Q: One glutamate stands out among the arginines of this site on the target, a cupin domain-containing protein from Hyphomicrobiales. The binder is a nanobody, numbered sequentially rather than by an antibody scheme.

Target: MRTQEQPVKASERDEGIGARIKLLRAERGLSLNELARAAEISPGTLSQIERDRASPSMRTLTKVRQALGLGIGAFFGAEETEAEATPAFVRRSSDRAIRNLGSSRMVKELITPNGNTKLSIFALAIPPGGGTGEETYRYPGVKAGVVLDGEVTLEVSGVVARLQSGDGFCFDANEEHRLRNISGAPARVLWVTAPAGTGDPI

Starting design: QVQLQESGGGLVQAGGSLRLSCAASGSISGSYIRGWYRQAPGKQREFVAISIAGEPQYAGSVKGRFTISRDNAKNTVYLQMNSLEPEDTAVYYCNVFTVRGMYWGQGTQVTVSA

Predicted complex (target, then binder):
């Protein structure tokens, strides 16, 4: 038995802040441990909070809110009418996480909002010797981009291209490919994946 | 914005040591890639050492002789240069960069006499 028009019970809308946190975590596909780690609290503490068995401090609420990528009012179920709330189609630079890809020796930052499934834009910072790794790989979809600074080498199906600042590219990622900075200087690349890029090693 | 100032260059005899410093004016987060590059007269600028996520990498010509390090409290990046050779003579540049920007220092001269 499943209903499409009435999934929300009145008691769920009236639940405390812990139930709201659990709902938002589940919507984002995060395990308890993953959210606890991102919020820098113990899984036990988060579990108590989600069960409404502990009243979190404002400091703890801030950590959890930030780990979920949410505005200040999100835990209370109130509609945010503040002019300064960030629309879903916008991702502020102050709210972006930067990830290091240790084995590939580069820094990667997601530019586009998390809710977009149609494409992702990443910014890459690639030092000399950095890139996607020593071996070529395949991935579903299309990749495209532009070199913002410096020089990189893009290989697609054995064809090697040196790309300089301002050069653009677009290819079927199901072709064997790799991106490397074999120059002696830093490089920056805007890197687009479609559909939304969960696919590169992260 | 970040401004970088190198210091510690100078004249040294072969076999000697120098320590270069690069002080940053402004906060450098852990996501910044820190590095040292050099340019000898008539040559192109080349990679010397980088630190990404605390892991150092070195050009083959300096590996084992040079060490990159940092002091986060002082917002400073260092290059310890040991067993210097005349071929190490160059202007040394500090660089920090991440996805959001790239910054270069003005350079400091290192001269290694035979």

How is each change judged?

A: Against the best design so far, initially the starting one. All structures and verdicts here come from computation, not from measured binding. Your glutamate is the target's E109, on a largely strand-and-loop surface facing the binder's CDRs and part of its framework.

Q: What about I to N at position 33, in CDR1, with V to A at position 99, in CDR3? I33 rests on the target's V107, A125 and P127. V99 nestles against target residues V107, E109, A123, L124 and A125, and its backbone hydrogen-bonds to R188.

A: The design is far less likely to bind, by the model, and no reliable complex emerges. Both changes remove nonpolar surface, a plausible cause, though their effects can't be separated.

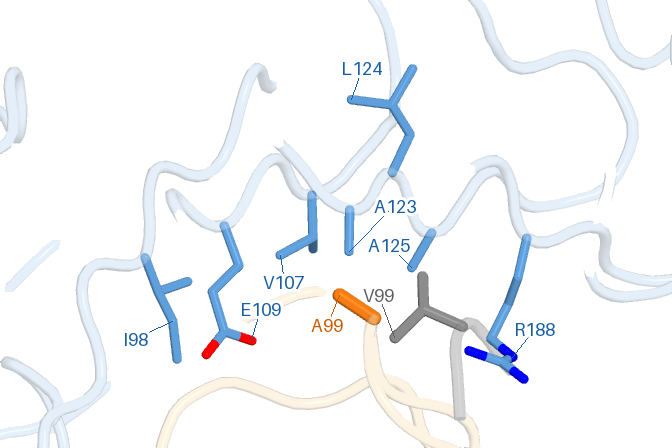
V to A at position 99 near target V107, E109 and A123, with the old side chain gray, the new one orange and target residues blue. Here and below, any dashes link polar atoms that lie close in one sampled model; the discussion ignores those that don't recur across predictions.

Q: And V to I at position 99 alone, in that same niche?

A: It underperforms in silico. I99 keeps the backbone bond but packs against only the target's E109 and A123, and the binder's R100 loses its salt bridge to E109. Even one extra carbon appears to crowd this spot.

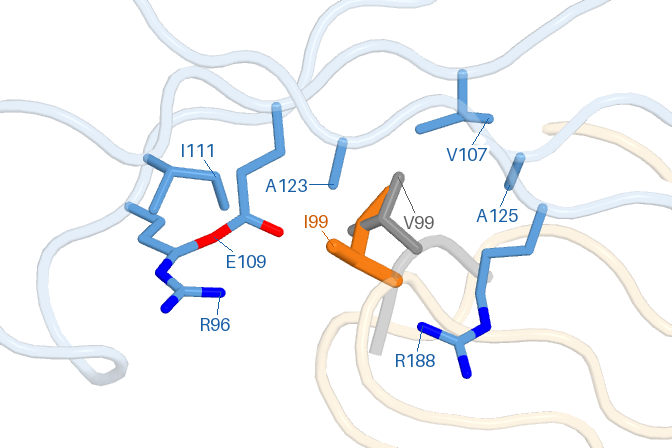
V to I at position 99, with target V107, E109, A123 and R188.

Q: Take V to K at position 99 with S to F at position 31, where the CDR1 serine grazes the target's I98 and V107.

A: Binding becomes much less likely, by the model, with no dependable placement of the binder. Lysine may be too long for the niche, but the phenylalanine could also be responsible.

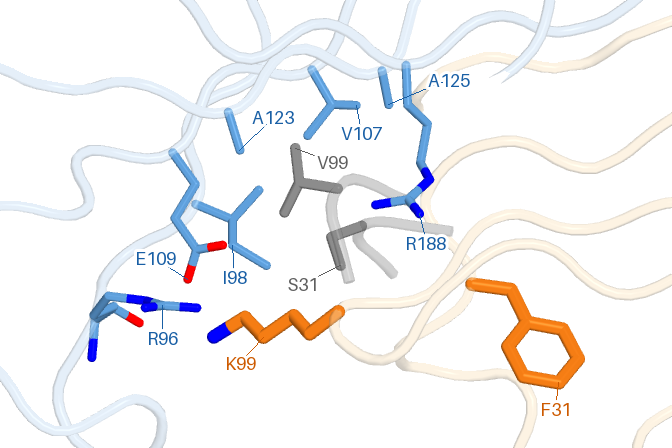
V to K at position 99 and S to F at position 31, with target I98, V107 and E109.

Q: In CDR3, F97 lies across the target's A125, I126, P127 and P186. What does F to W at position 97 do?

A: This single change underperforms heavily in silico and leaves the binder's position uncertain. Aromatic rings pack well on prolines, but the larger indole presumably doesn't fit here.

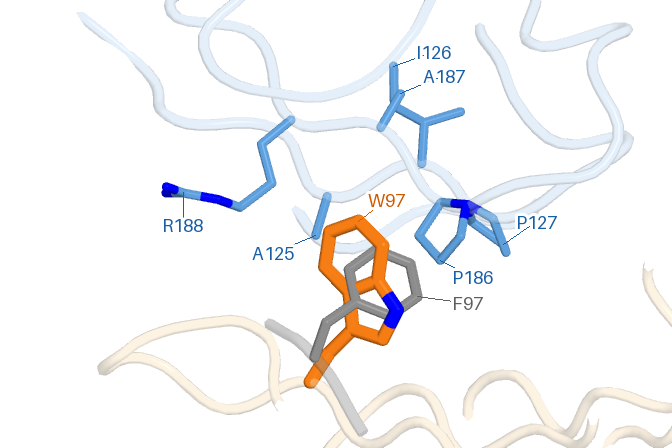
F to W at position 97, with target A125, I126, P127 and P186.

Q: How about Q to D at position 57 with V to T at position 99? Q57, in CDR2, leans on the target's R105, and V99 has its original contacts.

A: The pair outperforms in silico, becoming the best design so far, and both changes carry forward. T99 keeps valine's contacts, adds the target's K108 and hydrogen-bonds to E109. Threonine offers valine's shape plus a hydroxyl, which probably suits a tight niche beside a carboxylate. D57 makes no consistent contact here, but its contribution can't be excluded.

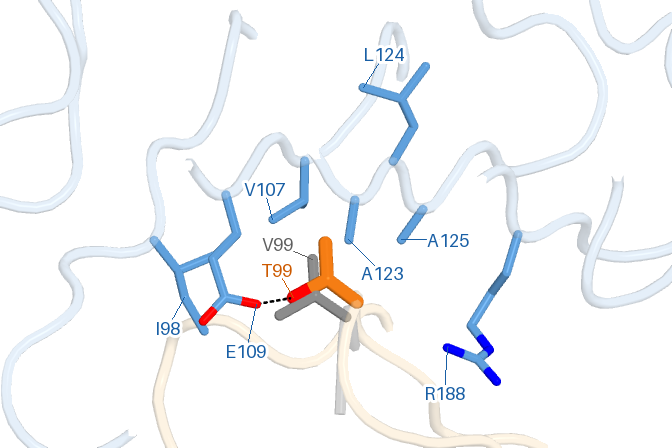
V to T at position 99, with target V107, E109, A123 and R188.

Q: Suppose D to G at position 57 comes with R to K at position 100. D57 has no regular partner. R100, in CDR3, hydrogen-bonds to the target's S93 backbone, packs on S93, I98 and E109, and forms a salt bridge with E109, near the like-charged R96.

A: By the model, that design is much less likely to bind. K100 retains the salt bridge and the positive neighbor but loses the S93 bond and the packing, while G57 finds no partner. Charge alone seems unable to replace arginine's broad guanidinium group, although losing the aspartate may matter too.

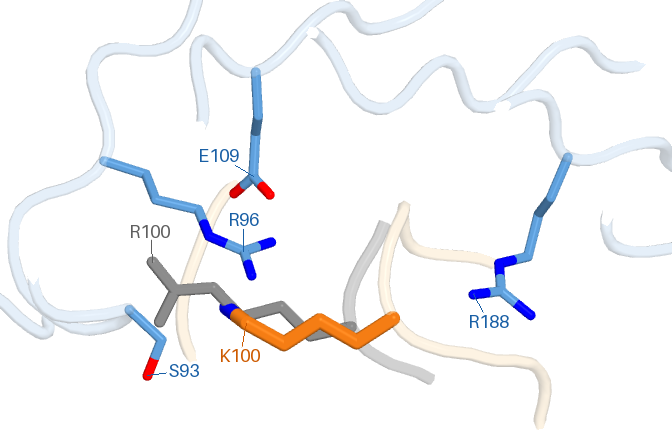
R to K at position 100, with target S93, R96 and E109.

Q: What of P to M at position 56 with T to Y at position 99? P56, in CDR2, has no lasting contact, while T99 fills the niche and bonds to the target's E109.

A: They underperform by a wide margin in silico. The binder shifts, Y99 packs only against E109, and the binder's R100 loses its packing and salt bridge there. M56 stays free, so the bulky ring is the likelier cause.

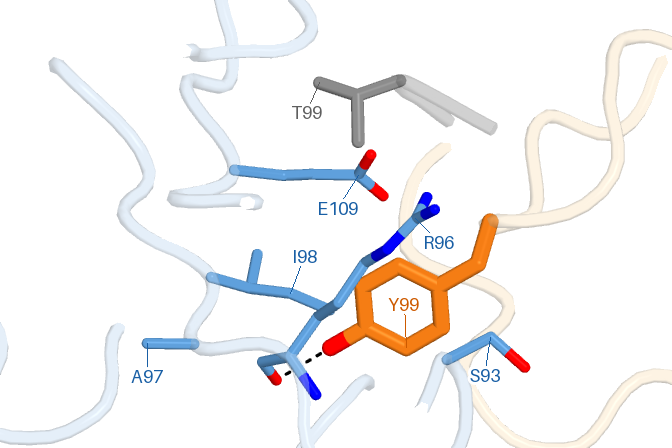
T to Y at position 99, with target R96, I98 and E109.

Q: The binder's T98, in CDR3, only brushes the target's I98, V107, A125 and R188. How does T to N at position 98 fare?

A: It is more likely to bind, by the model, and joins the best design so far. N98 itself merely skims I98, A125 and R188, while the binder's M102 gains packing on the target's A187. The loop may settle differently, but the contacts don't really explain the gain.

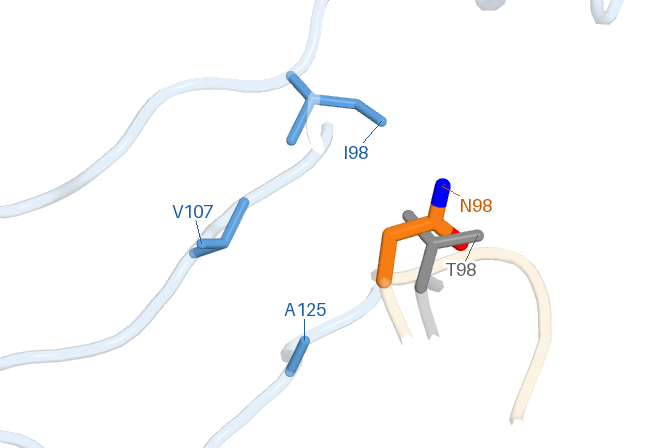
T to N at position 98, with target I98, V107 and A125.

Q: Consider I to L at position 33 with F to G at position 97. I33 now touches the target's V107 and P127, and F97 still covers A125 through P127, plus P186.

A: In silico, the design underperforms severely. G97 holds no contact, L33 only grazes V107, A125 and P127, and the binder moves. Its S31 leaves the target's I98, its R100 stops packing on E109, and its framework F47 loses a backbone hydrogen bond to G184. Removing the ring probably leaves a hole, though leucine may share the blame.

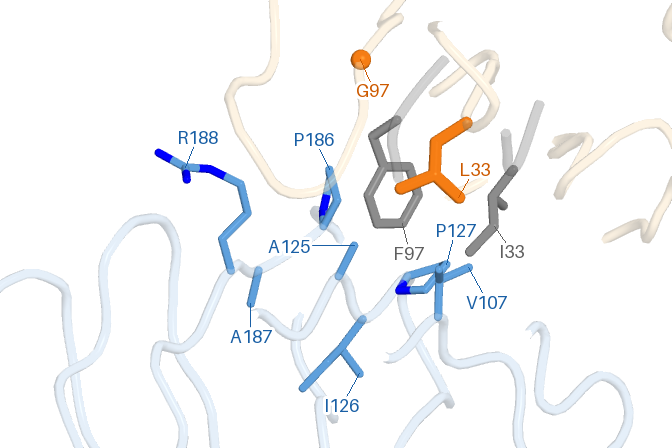
F to G at position 97 and I to L at position 33, with target V107, A125, P127 and P186.

Q: In CDR2, what about A to L at position 53 with G to S at position 54? A53 just reaches the target's N100, and G54 has no steady partner.

A: The design is about as likely to bind, by the model, so neither change is kept. L53 packs on N100, S54 stays free, and the binder's Y37 gains contact with the target's G184. Extra packing at the rim apparently adds little.

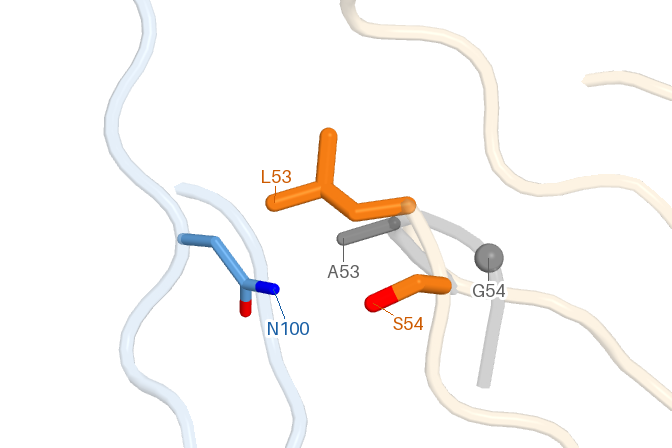
A to L at position 53 and G to S at position 54, with target N100.

Q: And F to K at position 97 with R to Y at position 100? F97 sits on the target's prolines, and R100 links its S93 and E109.

A: The combination is far less likely to bind, by the model, and yields no trustworthy complex. It puts a charge on a nonpolar patch and removes a salt bridge, and either could account for that.

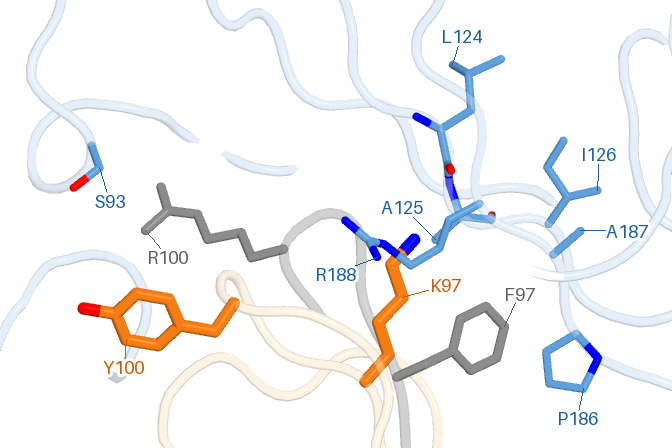
R to Y at position 100 and F to K at position 97, with target S93, A125 and P186.

Q: What follows from I to L at position 52 with N to W at position 95? I52, in CDR2, packs on the target's R105 and P127, while N95, at the base of CDR3, hardly touches P186.

A: The result underperforms sharply in silico. The binder shifts, with L52 moving to the target's N100 and W95 landing on P128 and P186. The binder's Y37 loses both those prolines, and its F47 loses the G184 bond. Tryptophan may displace the framework, but neither change is isolated.

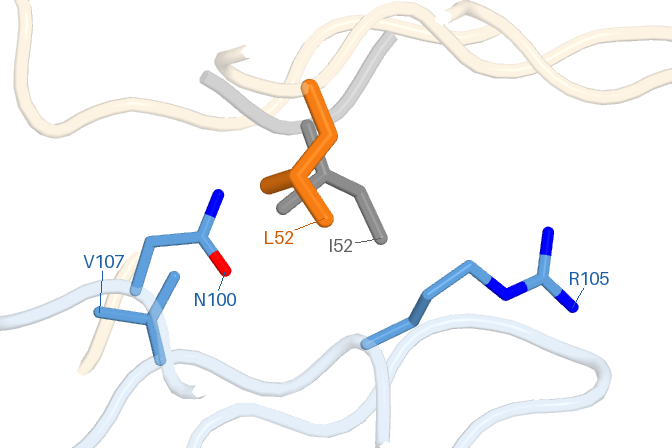
I to L at position 52, with target N100, R105 and V107.

Q: What about G to S at position 54 by itself, where glycine has no steady contact?

A: It performs about the same in silico and isn't kept. Serine also stays clear of the target, which likely explains the tie.

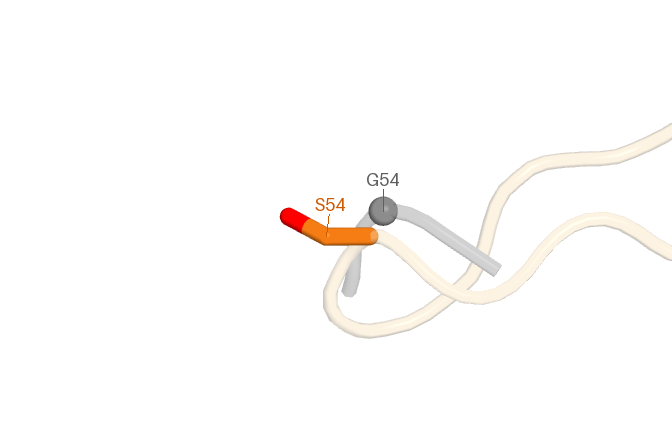
G to S at position 54, with no target residue close enough to draw.

Q: Pair I to L at position 33 with F to N at position 97. The old residues both touch the target's P127, with I33 also on V107 and F97 on A125, I126 and P186.

A: By the model, binding is much less likely. L33 packs on V107, A125 and P127, while N97 keeps only P186 and hydrogen-bonds to the target's A187 backbone. The binder shifts, its S31 leaving I98 and its R100 no longer packing on S93. One polar bond seems a poor substitute for the ring, though leucine again clouds the comparison.

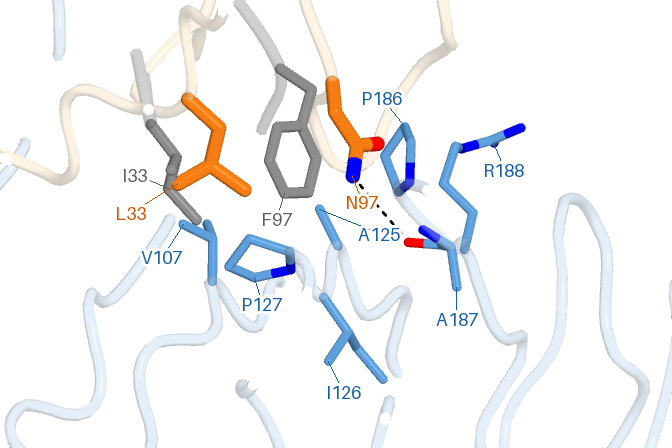
F to N at position 97 and I to L at position 33, with target V107, P127, P186 and A187.

Q: S29, in CDR1, has no regular contact. What does S to Y at position 29 do?

A: The likelihood of binding is roughly unchanged, by the model, and serine stays. Y29 reaches the target's E12, the binder shifts, and its R100 gains packing on the target's I98. These additions seem too peripheral to help.

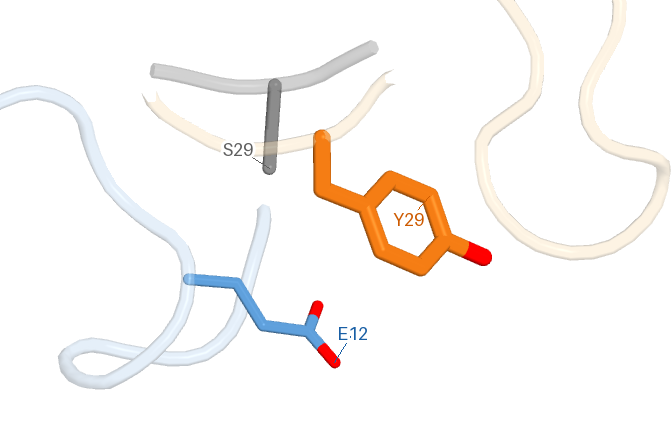
S to Y at position 29, with target E12.

Q: Which design is best overall?

A: The one combining Q to D at position 57, T to N at position 98 and V to T at position 99. It far outperforms the start in silico, with a confidently predicted interface. In this final model, the binder's D57 forms a salt bridge with the target's R105, a contact not consistently seen earlier.

Final design: QVQLQESGGGLVQAGGSLRLSCAASGSISGSYIRGWYRQAPGKQREFVAISIAGEPDYAGSVKGRFTISRDNAKNTVYLQMNSLEPEDTAVYYCNVFNTRGMYWGQGTQVTVSA

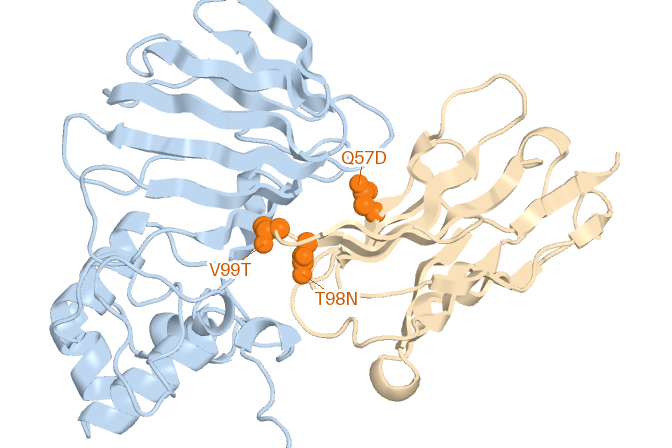
The whole final complex, with the target pale blue, the binder pale orange and side chains that differ from the start as orange spheres.

Q: So what does this target want from a binder?

A: The predictions favor phenylalanine at binder position 97, over the target's A125, P127 and P186, and a small branched residue at 99, ideally threonine bonding to E109. They favor arginine at 100, linking the target's S93 and E109, and asparagine at 98, for unclear reasons. An acid at 57 plausibly complements the target's R105.

Around that core, the binder's I33, I50, I52, M102 and W104 supply nonpolar packing, while its Y37 and F47 hold the target's P128, P186 and G184. The predictions argue against extra bulk at 99, against enlarging or removing the ring at 97, and against displacing those framework contacts. Larger side chains at 29, 53 and 54 bring no predicted benefit.